A phenylalanine flanked by arginines and lysines marks the site studied here on the RNA 2',3'-cyclic phosphodiesterase of Thermoprotei. The binder is a 63-residue miniprotein. All structures and binding outcomes below come from prediction, and none has been measured.

Target sequence: MVRLFIAIEIEDEDVLRRVIALRDEVLGCSKEREVKGVEDENIHLTLRFIGEVSESLVPAIINCLDRCSKYSQFTMELRGVGVFPSLSRPRVIWVGVKGGASELKTLRGVLDDCLRDIKRPEHQEFVPHITIARVKRRISGSCLRDFIMSHSDDLVGTSRVTKVVLKRSILKPQGPEYIDIHTVKLKGV

Starting binder: MKKEPLFIHFSKEDKGILKLAERYEKKGKVKLEYKGNDVYVYPADPSSKYSAQDFLYELDGLY

Predicted structure:
């Protein structure tokens, strides 16, 4: 059994640094055990979560990912911050995507159609986002609410999307390690 | 002395998360503690708290 997901990476290093800065800011809202930040090297947009599958299915998943090569490269605009499921019960703190969201949804649709007989998604709705931290328990005070409100429409930056990546997640004592299994380049201009 | 670090807590009314947490408890990766409508998730093995990171990962798959 292998644990897989399909990811979009932040290819612009300045934009990635700004995302990291937002993560560090929101971590200031909590004690060590209340919020866990996503490691610098692990920050990504999950295009399609797959979960645990038989290793024998990896070639079929790669063939499915290869369908993305027919779609053009685009620019994603990272804008705003938010939480899932809600500010009253936050679990996932994220940076949002505005420009490029329709292109991401198109790619997600291609993958959902192709993966239908292999693994169905847990959710029906796809909301493009970049997780920066996860909430383990209730955060006291108003700090998280203030962070969300103060950044709700901030332009973080724009980054080209040139590829989609199939990643394997391996649990290690220091945190998850992601290994690139297969990379598909989107169609150039 | 503190018990094991809390992974996350949620309401029993969050049915998708509850089903996911119960699957992980059945796999022996987490322990659930119920307090009224609140469910608290802890690592099953205190020496291997990273073994339950998959739960948080699959939680992202719900959103």
């Amino acid at each position: 059994m292998v644990r897989l997901f399909i990811a979009i990476e932040i290819e612009d290093e300045d934009v990635l640094r700004r995302v990291i800065a937002l993560r560090d800011e929101v971590l200031g809202c909590s004690k060590e055990r209340e919020v866990k930040g996503v490691e610098d090297e692990n920050i990504h947009l999950t295009l399609r979560f797959i979960g645990e599958v038989s290793e024998s299915l990896v070639p079929a998943i790669i063939n499915c990912l290869d369908r993305c090569s027919k779609y053009s490269q685009f620019t994603m605009e990272l804008r705003g911050v938010g939480v899932f499921p809600s500010l009253s019960r936050p679990r996932v703190i994220w940076v949002g995507v505005k420009g490029g969201a329709s292109e991401l949804k198109t790619l997600r649709g291609v993958l959902d159609d192709c993966l239908r007989d292999i693994k169905r998604p847990e959710h029906q709705e796809f909301v493009p986002h970049i997780t920066i931290a996860r909430v383990k328990r209730r955060i006291s005070g108003s700090c998280l609410r203030d962070f969300i409100m103060s950044h709700s429409d901030d332009l973080v930056g724009t980054s080209r999307v040139t590829k989609v990546v199939l990643k394997r997640s391996i649990l290690k004592p220091q945190g998850p390690e992601y290994i690139d299994i297969h990379t598909v380049k989107l169609k150039g201009v | 002395m503190k018990k094991e670090p809390l992974f996350i807590h949620f309401s029993k009314e969050d049915k998708g998360i509850l089903k996911l947490a119960e699957r992980y408890e059945k796999k022996g990766k987490v322990k659930l503690e119920y307090k009224g409508n609140d469910v608290y998730v802890y690592p099953a093995d205190p020496s291997s708290k990273y073994s339950a990171q998959d739960f948080l990962y699959e939680l992202d798959g719900l959103y």

Round 1 makes the binder replacement Asp60→Val, which is predicted to perform worse than the running best, here the starting design. Asp60, on the second helix, forms a salt bridge with target Arg134. Valine cannot, and the variant finds no reliable placement, suggesting that this charge pair anchors the helix.

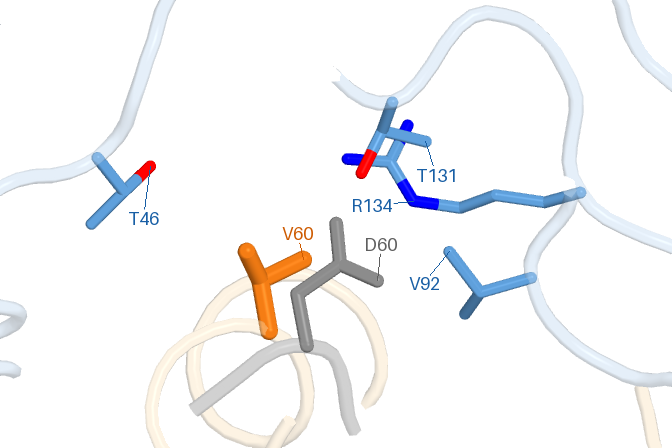
Asp60→Val near target Thr46 and Arg134, with the old side chain gray, the new one orange and target residues blue. These views use one predicted model apiece and draw its polar contacts as dashes; the discussion ignores those that don't recur across predictions.

In round 2, Tyr24→Phe + Tyr50→Met + Ser51→Thr + Asp54→Val is computed to bind about as favorably as the running best, and is not kept. On the second helix, Tyr50 gives up target Pro173, while Asp54 loses both its salt bridge with target Arg3 and its unfavorable proximity to target Glu52. Positions 24 and 51 make no lasting contact. The binder shifts and finds other contacts, so gains may offset losses.

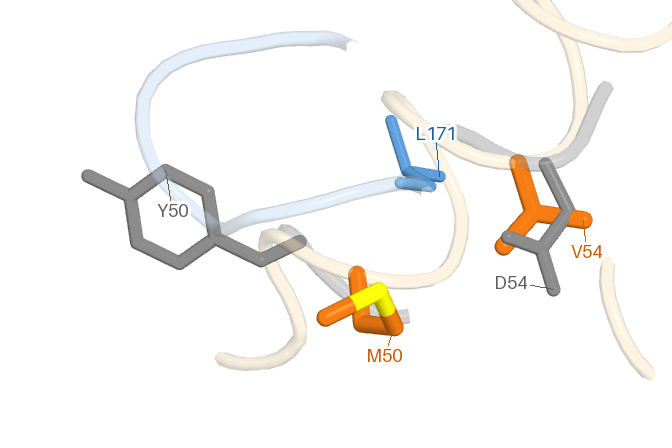
Tyr50→Met and Asp54→Val near target Leu171, with the old binder superimposed on the new pose.

Round 3 assesses Leu56→Glu, and its predicted binding is stronger than that of the running best. The leucine, on the second helix, has no steady partner, whereas glutamate forms a salt bridge with target Lys136, apparently putting an idle position to use. Binder Tyr57 also gains a hydrogen bond to the backbone of target Gly51. Glu56 is carried forward.

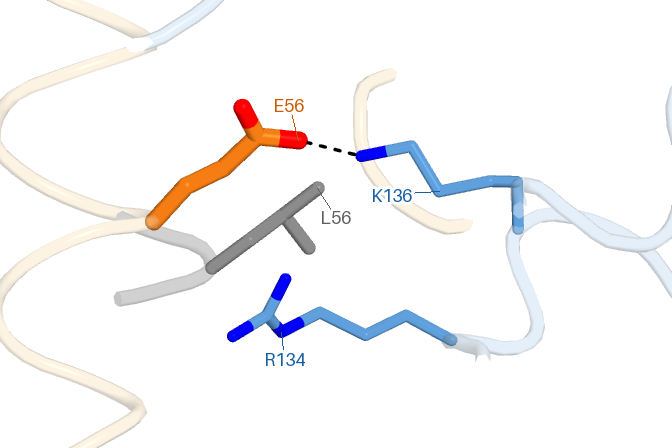
Leu56→Glu with target Arg134 and Lys136.

The Tyr63→Ile variant of round 4 is expected to engage the target less strongly than the running best. The terminal tyrosine rests against target Phe84, Pro85 and Val92, and with isoleucine no dependable complex emerges. A short, branched side chain probably cannot cover this nonpolar patch as a ring does.

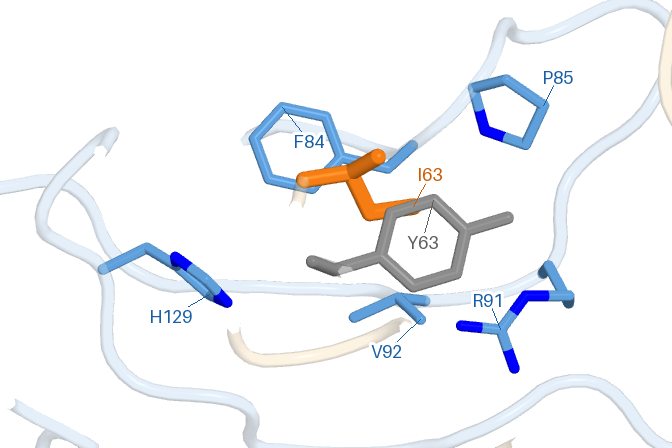
Tyr63→Ile beside target Phe84, Pro85 and Val92.

In round 5, the modeled complex suggests that Asp60→Lys loosens binding. Asp60 now lies against target Phe49 as well as pairing with Arg134, and lysine leaves the binder's placement uncertain. A positive charge would be expected to repel the arginine, although neutral valine also fares badly, so losing the carboxylate may be explanation enough.

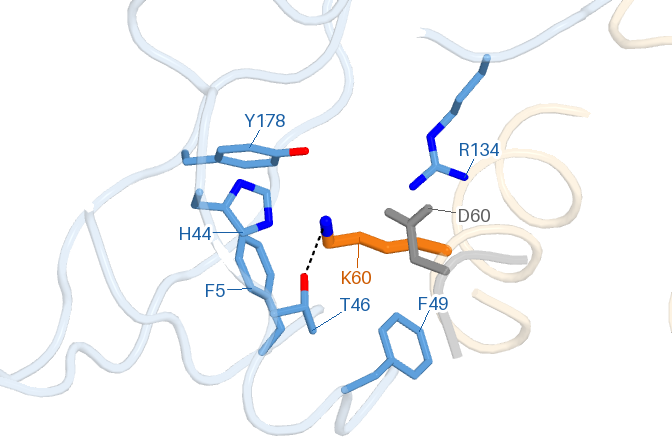
Asp60→Lys with target Phe49, Arg134 and their neighbors.

All told, Gly61→Ser in round 6 is predicted to bind the target more weakly. Gly61, on the second helix, only grazes target Phe49, Glu122 and His123. Serine brushes target Thr46 and Phe49, the binder shifts, and its Tyr57 loses hydrogen bonds to the backbone of target Leu4 and Gly51. Even a small side chain seems to crowd this spot.

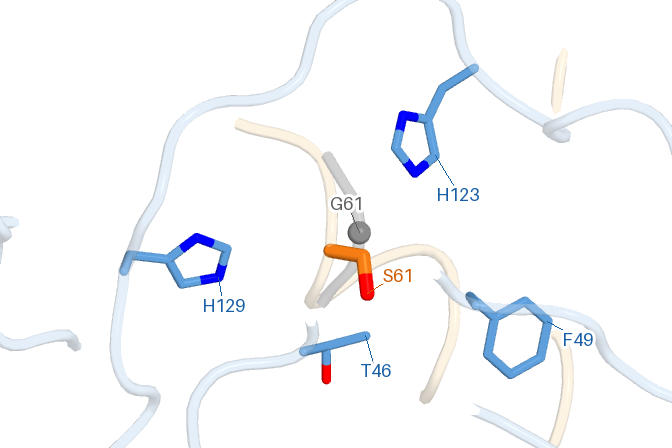
Gly61→Ser near target Thr46 and Phe49, with the old binder superimposed on the new pose.

In round 7, Phe7→Glu + Gln53→Phe + Tyr57→Arg + Tyr63→Phe performs worse than the running best in the prediction. Binder Tyr57 nestles among target Arg3, Phe49, Gly51 and Ser169. In the shifted complex, arginine leaves that pocket and hydrogen-bonds to target Tyr178, close to the like charge of Arg134. Binder Glu7, Phe53 and Phe63 all still touch the target. The vacated pocket is a plausible cause, but no replacement is isolated.

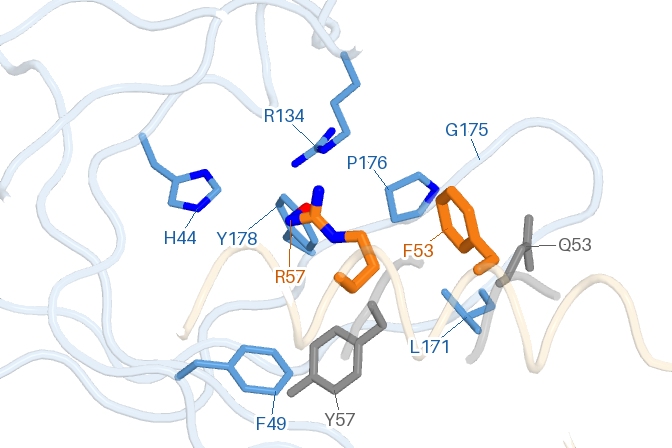
Tyr57→Arg and Gln53→Phe with target Phe49, Arg134, Leu171 and Tyr178.

In round 8, the Tyr57→Phe variant is predicted to bind more favorably than the running best, and is kept. The ring holds the same pocket despite losing the hydrogen bonds to target Leu4 and Gly51. Elsewhere, binder His9 gains a backbone hydrogen bond with target Lys136, and binder Glu58 bonds to the backbone of target Glu52. The tyrosine hydroxyl may not have repaid the cost of burying it.

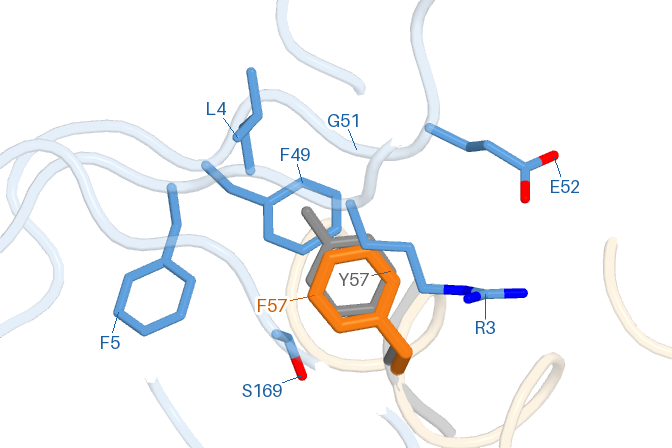
Tyr57→Phe among target Arg3, Phe49, Gly51 and Ser169.

Round 9 assesses Gly61→Gln, whose computed binding is far weaker than that of the running best. Glutamine presses against target Thr46 and Phe49, while binder Phe57, Leu6 and Ile8 lose contact with target Gly51, Arg137 and Lys136, respectively. Together with serine, this suggests that bulk here disturbs the seating of the binder, and more so as it grows.

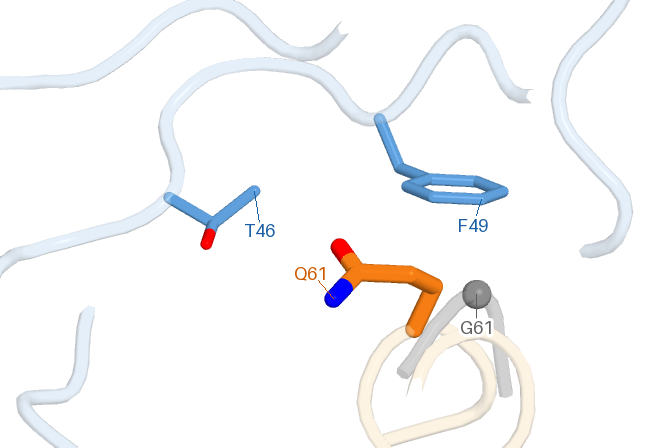
Gly61→Gln beside target Thr46 and Phe49.

The round 10 variant, Phe7→Ile + Ile8→Met + His9→Glu + Gln53→Glu, is predicted to engage the target more strongly and becomes the running best. On the first strand, Ile7 only skims target Lys136, Met8 adds contact with target Arg91, and Glu9 keeps the backbone hydrogen bonds while reaching target Arg137. On the second helix, Glu53 stays against target Leu171 and gains a salt bridge with Arg3. Added acids plausibly suit this basic surface, though the credit cannot be divided.

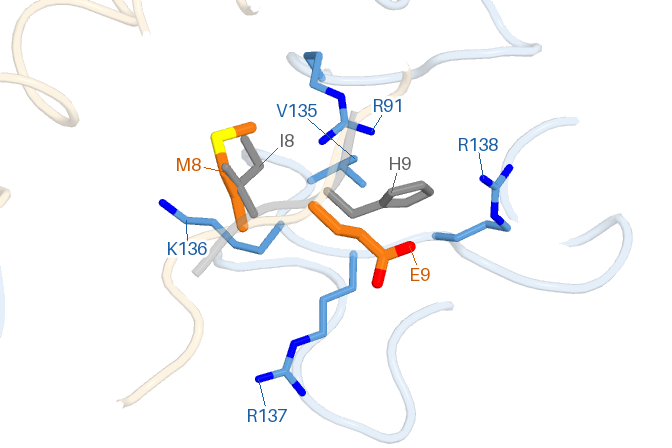
His9→Glu and Ile8→Met with target Arg91, Lys136, Arg137 and Arg138.

For round 11, the modeled complex suggests that Leu6→Tyr leaves binding essentially unchanged. Either side chain in this binder loop lies against target Arg137. New hydrogen bonds, from the Tyr6 backbone to that arginine and from binder Glu9 to the backbone of target Arg138, bring no evident benefit, for reasons the contacts do not reveal. Leucine stays.

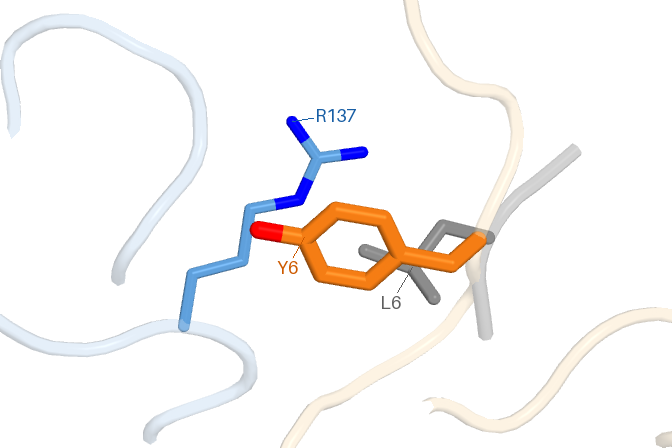
Leu6→Tyr beside target Arg137.

Overall, Asp54→Thr in round 12 is predicted to bind more strongly, and is carried forward. The aspartate pairs with target Arg3 but sits near the like charge of target Glu52. Threonine touches both and hydrogen-bonds to Glu52. Turning a repulsion into a hydrogen bond appears to outweigh the lost salt bridge, an exchange that the valine of round 2 cannot make.

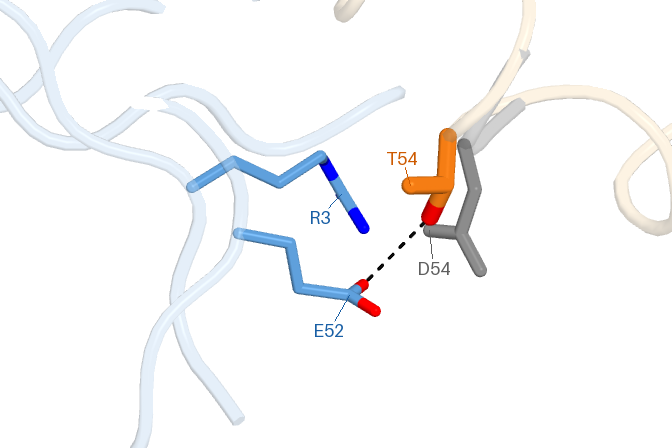
Asp54→Thr with target Arg3 and Glu52.

In round 13, Glu13→Met + Lys19→His + Asp38→Met + Phe57→Asn is computed to perform far worse than the running best, with no credible placement. The replacements remove the salt bridges from binder Glu13 to target Arg89 and from binder Asp38 to target Arg138, along with the pocket-filling ring. Lys19 has no regular contact to lose. Any of these changes could contribute.

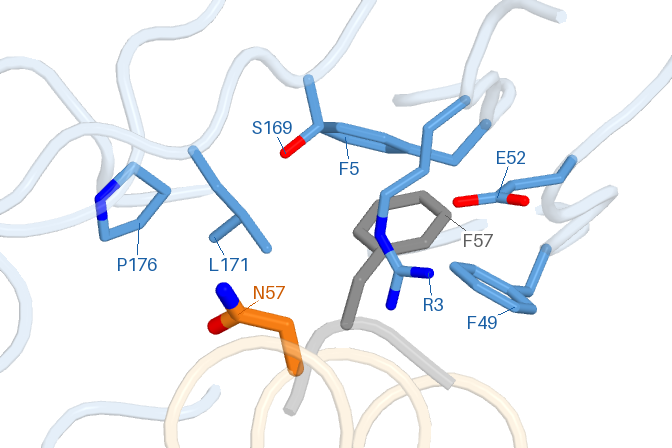
Phe57→Asn among target Arg3, Phe5, Phe49 and Ser169.

In round 14, the Phe57→Ile variant is predicted to bind far less favorably than the running best. Phenylalanine contacts target Arg3, Leu4, Phe5, Phe49, Gly51 and Ser169, whereas isoleucine reaches only Leu171. Binder Glu53 and Thr54 also lose their polar links to target Arg3 and Glu52. Hydrophobicity alone seems insufficient without the reach and flatness of a ring.

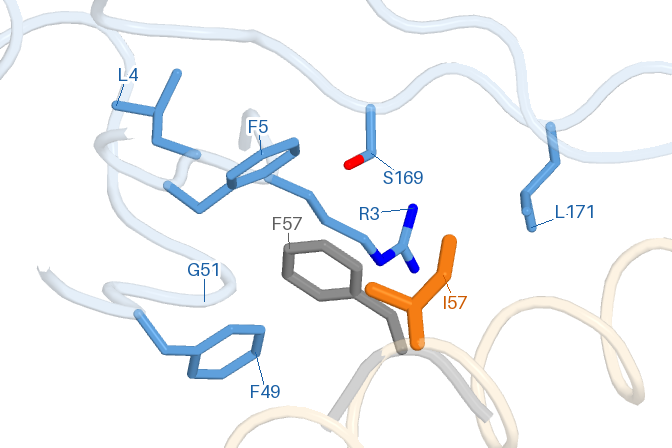
Phe57→Ile with target Arg3, Phe5, Phe49 and Leu171.

Round 15 assesses Phe10→Met + Glu22→Lys + Lys31→Arg + Tyr50→Glu, whose predicted binding is on par with the running best, so it is not adopted. Binder positions 22 and 31 have no steady partners, and position 10 only grazes target Arg91. Position 50 loses its contact with target Leu171, which appears dispensable.

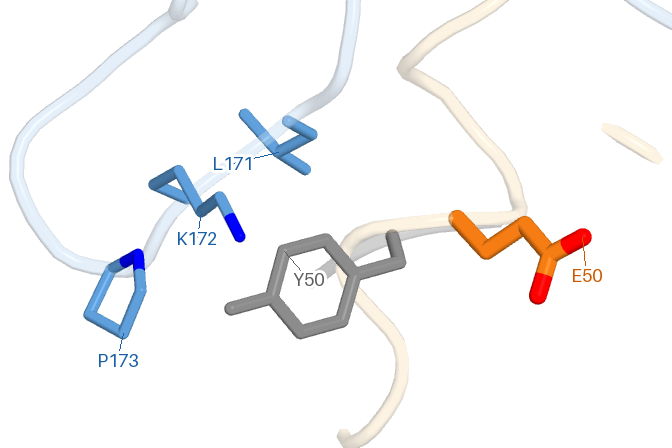
Tyr50→Glu near target Leu171, Lys172 and Pro173.

The best design overall is that of round 12, predicted to bind far better than the start. It carries Phe7→Ile + Ile8→Met + His9→Glu + Gln53→Glu + Asp54→Thr + Leu56→Glu + Tyr57→Phe, and its interface is modeled with confidence.

Final binder: MKKEPLIMEFSKEDKGILKLAERYEKKGKVKLEYKGNDVYVYPADPSSKYSAETFEFELDGLY

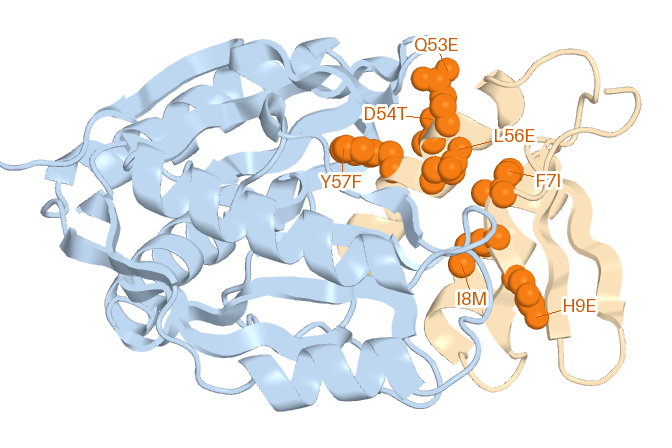
The final complex, with the target pale blue, the binder pale orange and side chains that differ from the start as orange spheres.

The predictions favor a binder whose second helix places phenylalanine at 57 in the pocket beside target Phe49, keeps glycine at 61, and leads to a tyrosine at 63 against target Phe84 and Pro85. They favor acids facing the target's basic residues, most clearly Asp60 opposite Arg134 and Glu56 opposite Lys136, but a neutral hydrogen-bonding residue at 54, next to target Glu52. Binder Glu9, Glu13, Asp38 and Glu53 add salt bridges, and the first strand lies along target Arg91 and Lys136, though these contributions are not tested singly. The changes predicted to do harm are losing the ring at 57 or 63, removing or reversing the charge at 60, and adding a side chain at 61.